Designing a helical minibinder for a DUF4351 protein

The target is a DUF4351 domain-containing protein from Gammaproteobacteria, possibly just one domain of it. Its site is largely helical, with nonpolar side chains alongside charged and polar ones. The binder has 65 residues and forms two helices joined by a loop.

Target sequence: MEASDNVFALVVMAQIRAKVTDDAETLKRWKFRLMRLMYERGYERALIVELFRLIDWMIRLPEELEAEFRRELYAYEEQYQMPYVTTVERAGIEKGKIVGMQQGEATILMMQLEEKFGSDSLAAHRERIVAADPEELLQWSKRILTAETPETVFH

Starting binder: SDEIMIKLIKEFIIAAAKFYEKLEKFDEDDDDSVEDVLEAFIDNLVAMIKLVIALRKREEDDDDD

Predicted starting complex, target first:
């Protein structure tokens, strides 16, 4: 279950936004305090990573403050020799830039395929689109603009 | 089992109710109030994660039938 699909997470996020300050600097301090609380509680690494993903999704900061938050978090983890989030994020950031581009391209291609050729065509090709590398996705995205059949997209 | 699911649902409801109580009394200028809200928020998220994990495992068991 994706965090964005969880109705409870959406309700909690809305209540946090309604009850928390309009001051983004204050919100960053609280986001960082939440991270420190997780480590102080002694949760297992897997739980801390899942909590971080939810908190990060729920509490979005302006770009500059988000970068500051990340630097402070990585420094905190390094200081206390608990690189749980740092390790996952560094792997995810490098891979996430590539995966994020692939996911965006894949999502657009799947939407185009369904719109142009129908839901059955999307179902037939979803796995190959999700698994494709960036070069394949780009090539297919160009082809679908003029393709007469779904098969000519993936040729 | 159903007993485990009922227990997790109860724990989640209790944690959510406590979080909303702290949030209703929230005073952003009071450090103790802020700490209370943040602690209750974490407790609520942990209860939610446990419930989601249990729901996923129950779905996997049902799919095997």
């Amino acid at each position: 279950m994706e965090a964005s699909d969880n109705v409870f997470a959406l309700v909690v996020m809305a209540q946090i936004r309604a009850k928390v300050t309009d001051d983004a600097e204050t919100l960053k301090r609280w986001k960082f305090r939440l991270m420190r609380l997780m480590y102080e509680r002694g949760y297992e690494r897997a739980l801390i990573v899942e909590l971080f993903r939810l908190i990060d999704w729920m509490i979005r900061l302006p770009e500059e403050l988000e970068a500051e938050f990340r630097r402070e978090l990585y420094a905190y983890e390094e200081q206390y020799q608990m690189p749980y989030v740092t390790t996952v994020e560094r792997a995810g950031i490098e891979k996430g830039k590539i995966v994020g581009m692939q996911q965006g391209e894949a999502t657009i291609l799947m939407m185009q395929l369904e719109e142009k050729f129908g839901s059955d065509s999307l179902a037939a090709h979803r796995e190959r689109i999700v698994a494709a590398d960036p070069e394949e996705l780009l090539q297919w995205s160009k082809r679908i603009l003029t393709a007469e059949t779904p098969e000519t997209v993936f040729h | 089992s159903d007993e485990i699911m009922i227990k997790l649902i109860k724990e989640f409801i209790i944690a959510a109710a406590k979080f909303y109580e702290k949030l209703e009394k929230f005073d952003e200028d009071d450090d103790d109030s802020v700490e209370d809200v943040l602690e209750a928020f974490i407790d609520n998220l942990v209860a939610m994660i446990k419930l989601v994990i249990a729901l996923r495992k129950r779905e996997e068991d049902d799919d095997d039938d």

All structures and binding changes here are computed, not measured. Each variant makes one replacement in the binder and is compared with the reference, the best design so far.

Is there any binding penalty from N to D at position 44? Prediction: None, and no bonus either. In the binder's second helix, N44 only grazes target V12, and aspartate finds no steady partner. The starting design remains the reference.

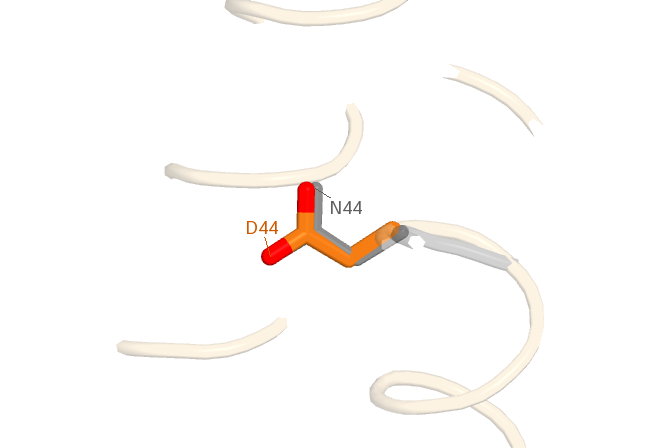
N to D at position 44, with no target residue near enough to draw; close-ups show old side chains in gray, new ones in orange and target residues in blue. These views use one predicted model apiece and draw its polar contacts as dashes; only those that persist from model to model count as bonds in the text.

Rank I to V at position 42 against the reference: which binds more strongly? Prediction: The reference. Isoleucine, in the second helix, rests against target L34, M38 and Y43, which the shorter valine only brushes. The pose shifts, and binder E28 loses its hydrogen bond to target T21. Valine probably lacks the reach for this patch.

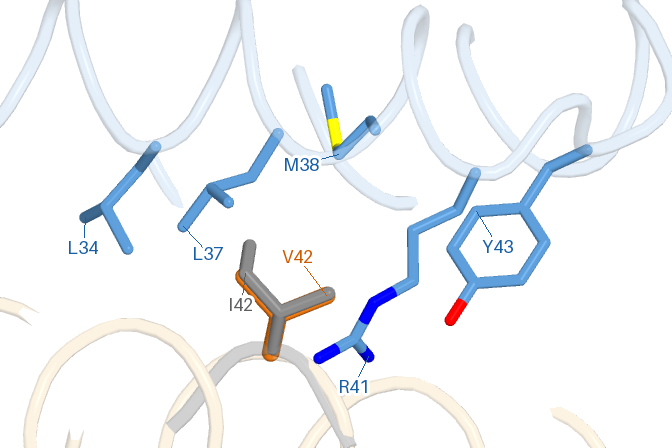
I to V at position 42, with target L34, L37, M38, R41 and Y43.

What is the binding outcome of L to R at position 45? Prediction: A large reduction. This second-helix leucine nestles against target L51, I55 and M58. The arginine variant cannot be placed reliably, so its contacts are unknown, but burying a charge among these nonpolar residues is likely to be costly.

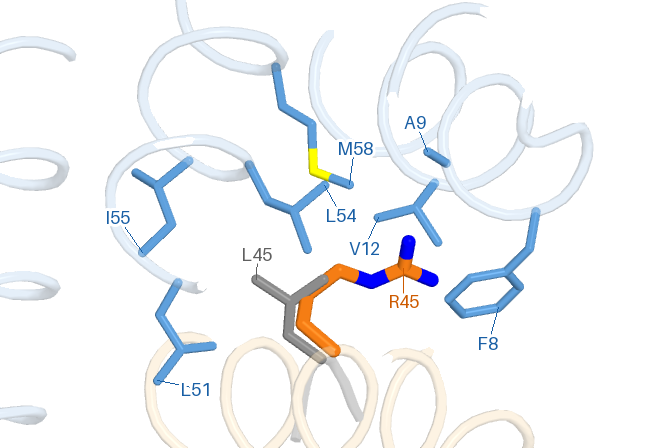
L to R at position 45, laid onto the earlier pose, with target residues including L51, I55 and M58.

How does affinity change with F to L at position 41? Prediction: Affinity rises. From the second helix, phenylalanine touches target V12, I16, L34 and M58, while leucine keeps only I16 and L34. Binder E28 adds a hydrogen bond to the backbone of target T21, and binder L45 leaves target I55. A smaller, flexible hydrophobic group may let the helix settle more comfortably. This variant becomes the reference.

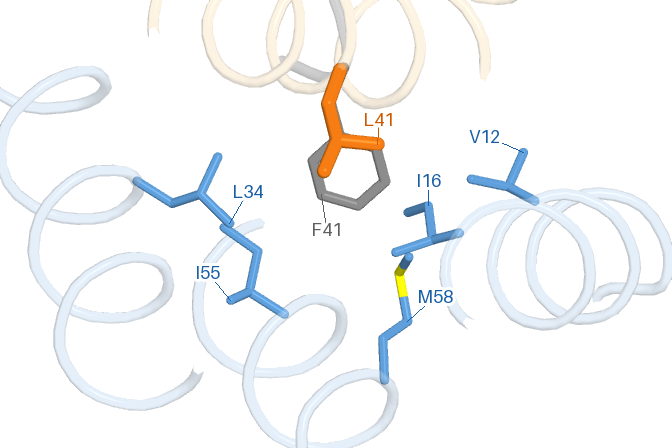
F to L at position 41, with target V12, I16, L34, I55 and M58.

Is there any penalty from D to T at position 43? Prediction: None, and no gain. The second helix trades a salt bridge to target R41 for a hydrogen bond, and the backbone of binder E39 also bonds to that arginine. A neutral polar group seems sufficient, though D43 stays.

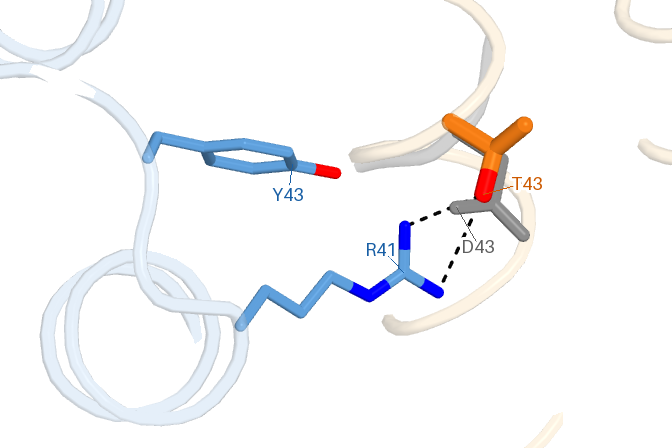
D to T at position 43, with target R41 and Y43.

Which binds more strongly, the reference or E to Y at position 39? Prediction: The reference, by a wide margin. This second-helix glutamate lies against target L37, and tyrosine also reaches target R41. Elsewhere, binder F19 loses target I16 and binder E28 loosens from target T21. The bulky ring may disturb how the binder sits.

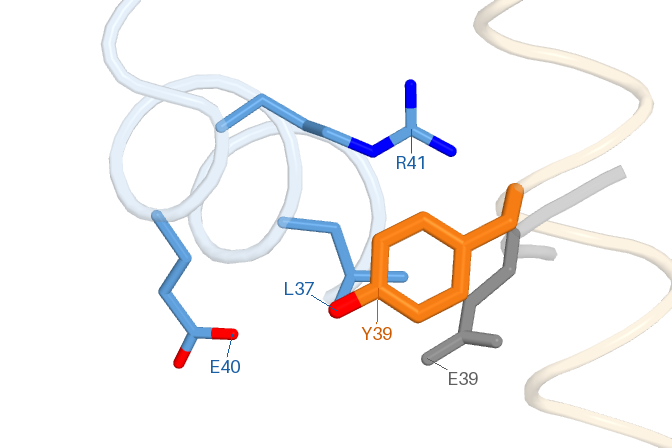
E to Y at position 39, with target L37, E40 and R41.

What is the outcome of E to D at position 28? Prediction: No meaningful shift in binding. From the loop, glutamate touches target T21 and hydrogen-bonds to its backbone, whereas the shorter aspartate holds no lasting contact. That link appears dispensable by itself, but E28 is retained.

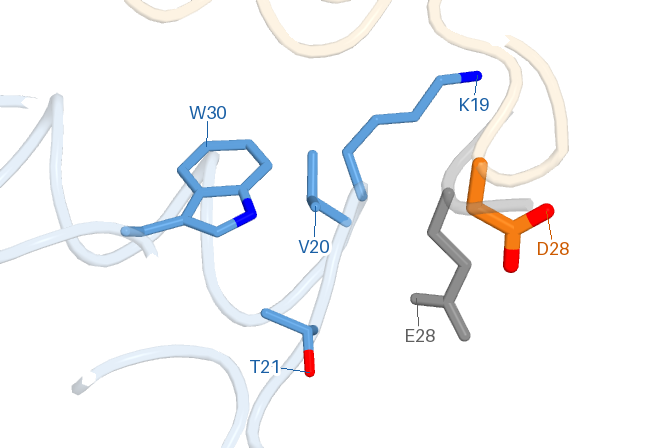
E to D at position 28, with target K19, V20, T21 and W30.

Describe the change in affinity from L to F at position 38. Prediction: Affinity falls sharply. Both side chains reach from the second helix to target W30, R33 and L34, and binder E28 merely loses some contact with target T21. The contacts do not explain so large a drop; the rigid ring may fit this space poorly.

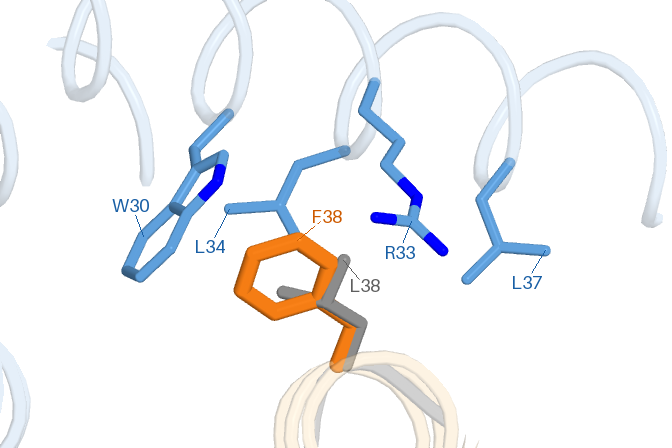
L to F at position 38, with target W30, R33, L34 and L37.

Does V to I at position 34 carry a binding penalty? Prediction: No, nor a benefit. Either branched side chain, early in the second helix, leans on target W30. Binder E28 again loosens from target T21, with no apparent cost. Valine stays.

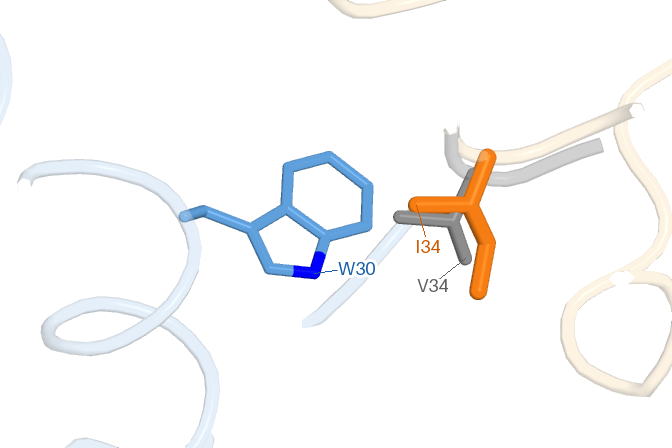
V to I at position 34, with target W30.

Rank M to Y at position 48 against the reference. Prediction: The variant appears to bind more strongly. Methionine, in the second helix, touches target N6, F8 and L54; tyrosine keeps only F8. However, binder L45 gains target F8 and I55, and binder V37 gains target W30. Aromatic contact and better seating of the helix may both contribute. Y48 joins L41 in the reference.

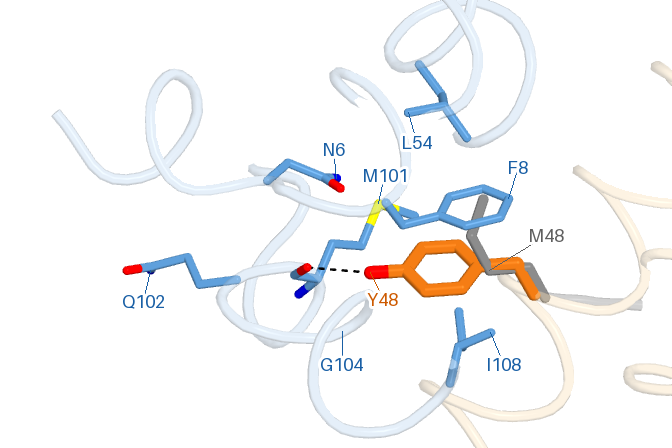
M to Y at position 48, with target residues including N6, F8 and L54.

What is the binding outcome of Y to G at position 48? Prediction: A reduction. Removing the side chain ends its contact with target F8, while binder L41 loses target I16 and binder E28 its hydrogen bonds to target T21. Glycine probably leaves a gap and may also destabilize the helix.

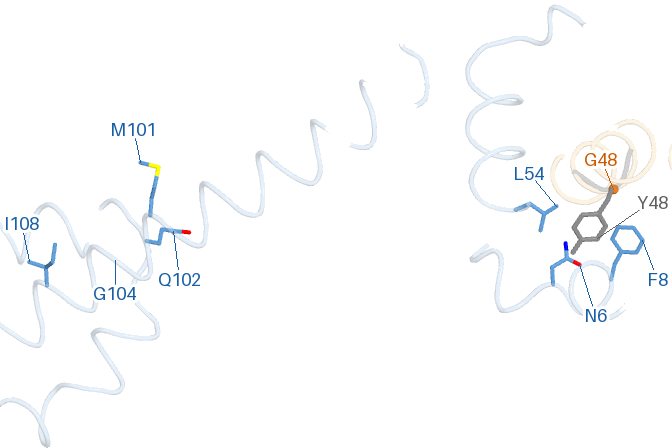
Y to G at position 48, with target residues including N6, F8 and L54.

How does affinity respond to V to S at position 52? Prediction: It holds steady. Late in the second helix, valine touches target G100, and serine touches target M1 instead. Neither contact seems decisive, and the reference is unchanged.

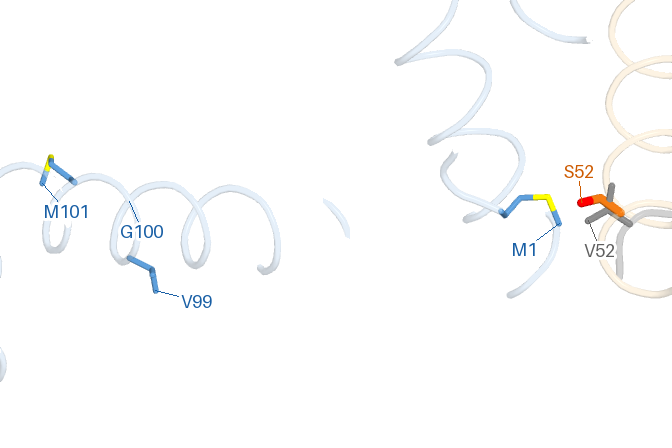
V to S at position 52, with target M1, V99, G100 and M101.

Is there any binding penalty from I to V at position 49? Prediction: None; it is a bonus. This second-helix isoleucine meets target L47, E50, L51 and L54. Valine keeps just L47 and L51, and binder K50 now reaches target L47. Trimming a methyl group may ease crowding while preserving hydrophobic contact. V49 is carried into the reference.

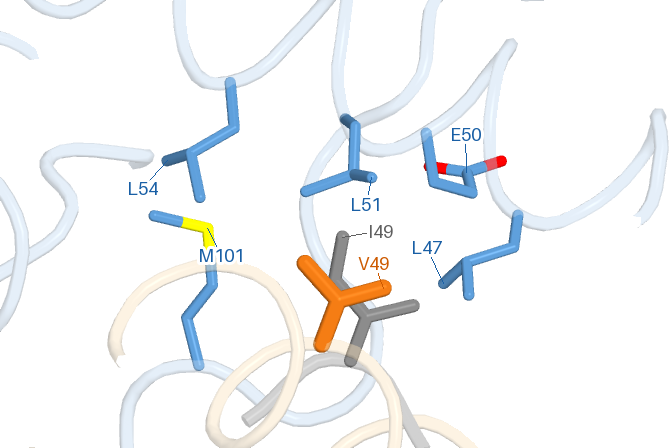
I to V at position 49, with target residues including L47, E50, L51 and L54.

Which binds more strongly, the reference or F to V at position 26? Prediction: Neither; they look equivalent. The loop phenylalanine spans target K19, V20 and W30, while valine reaches only V20, which binder E28 now also touches. The ring seems optional, though it stays.

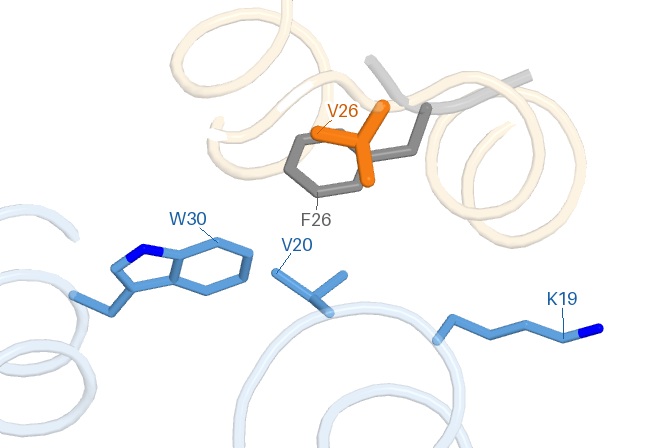
F to V at position 26, with target K19, V20 and W30.

What is the binding outcome of Y to L at position 48? Prediction: A reduction. In the current reference, tyrosine hydrogen-bonds to target N6 and E105 and lies against target F8, L54 and I108. Leucine keeps only F8, which binder L45 loses. Since methionine and glycine also trail tyrosine, this position likely rewards a long aromatic side chain with a polar tip.

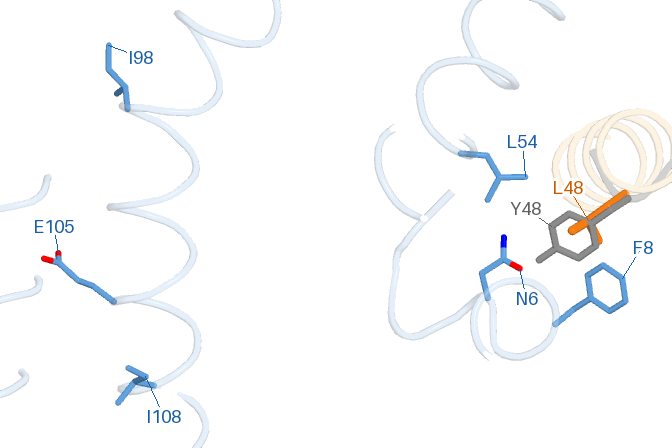
Y to L at position 48, with target residues including N6, F8, L54, E105 and I108.

Describe the change in affinity from N to Y at position 44. Prediction: Affinity holds steady. Asparagine now touches target F8, and tyrosine adds target V12. With aspartate also tolerated earlier, this position seems undemanding, and N44 remains.

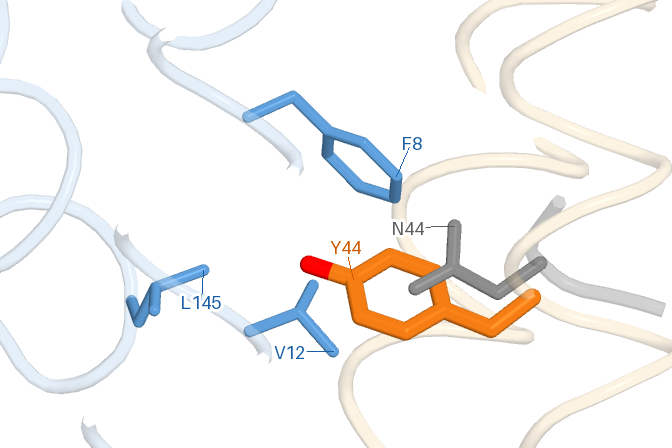
N to Y at position 44, with target F8, V12 and L145.

Is there any penalty from I to M at position 42? Prediction: None, and no advantage. Isoleucine now contacts target L34 and L37, and methionine extends to target M38 and R41 as well. Binder F26, however, loses target K19 and W30. Given the earlier valine result, enough hydrophobic reach seems to matter more than exact shape. Isoleucine stays.

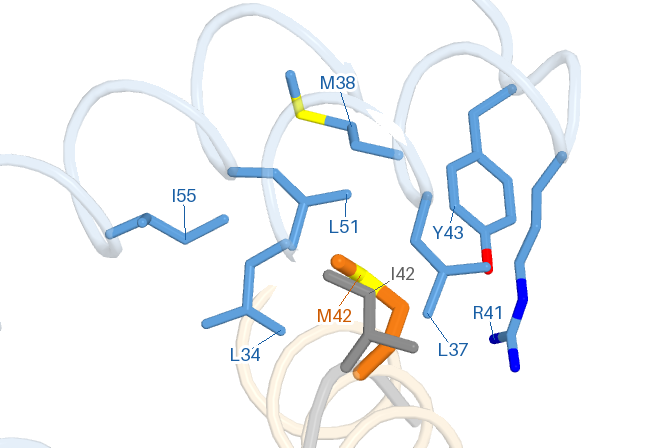
I to M at position 42, with target residues including L34, L37, M38 and R41.

Rank L to I at position 55 against the reference. Prediction: They appear to bind equally well. Near the end of the second helix, both isomers touch target T107, so branching seems unimportant here. Leucine is kept.

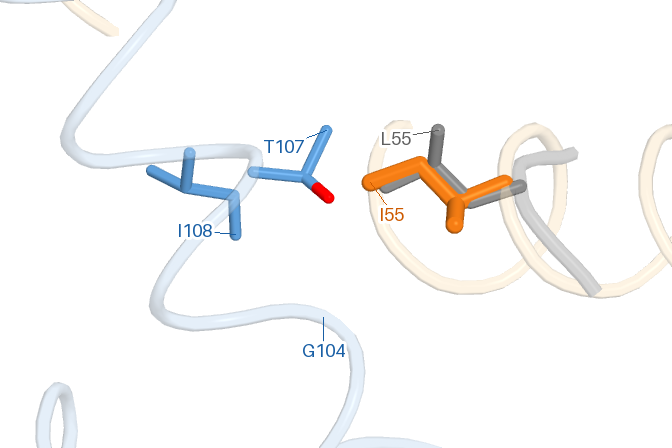
L to I at position 55, with target G104, T107 and I108.

What is the binding outcome of A to Q at position 16? Prediction: No meaningful shift. In the first helix, alanine has no consistent partner, while glutamine hydrogen-bonds to target Q112 and touches target L145. The bond may only replace one with water, and the replacement is not adopted.

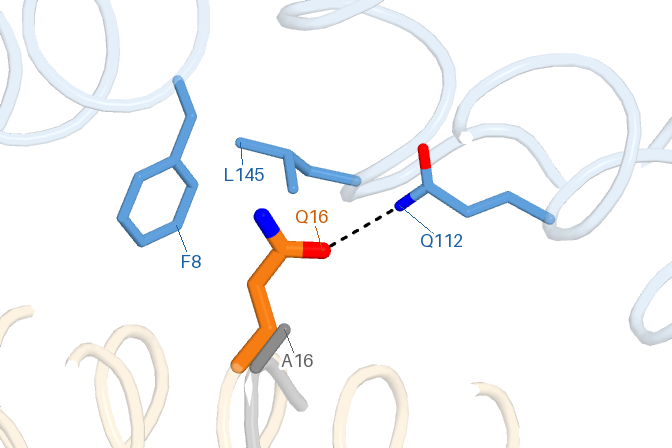
A to Q at position 16, with target F8, Q112 and L145.

The best design combines F to L at position 41, M to Y at position 48 and I to V at position 49. Its modelled interface is confident, and it is predicted to bind far better than the start.

Final binder: SDEIMIKLIKEFIIAAAKFYEKLEKFDEDDDDSVEDVLEALIDNLVAYVKLVIALRKREEDDDDD

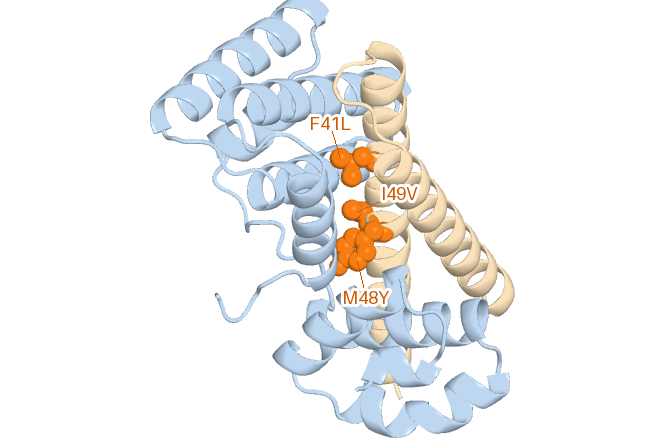
The final complex, with the target pale blue, the binder pale orange and side chains that differ from the start as orange spheres.

The predictions favor a well-fitted hydrophobic face on the binder's second helix. They favor leucine at 38 against target W30 and L34, leucine at 41 near target L34, and isoleucine or methionine at 42 by target L34 and L37. Further along, they favor leucine at 45 against target I55 and M58, tyrosine at 48 by target F8, N6 and E105, and compact valine at 49 against target L47 and L51.

Binder positions 16, 26, 28, 34, 43, 44, 52 and 55 tolerate the replacements tried. The predictions argue against arginine at 45, phenylalanine at 38 or 41, tyrosine at 39, valine at 42, and giving up tyrosine at 48. On this target, side-chain fit appears to matter more than added contacts.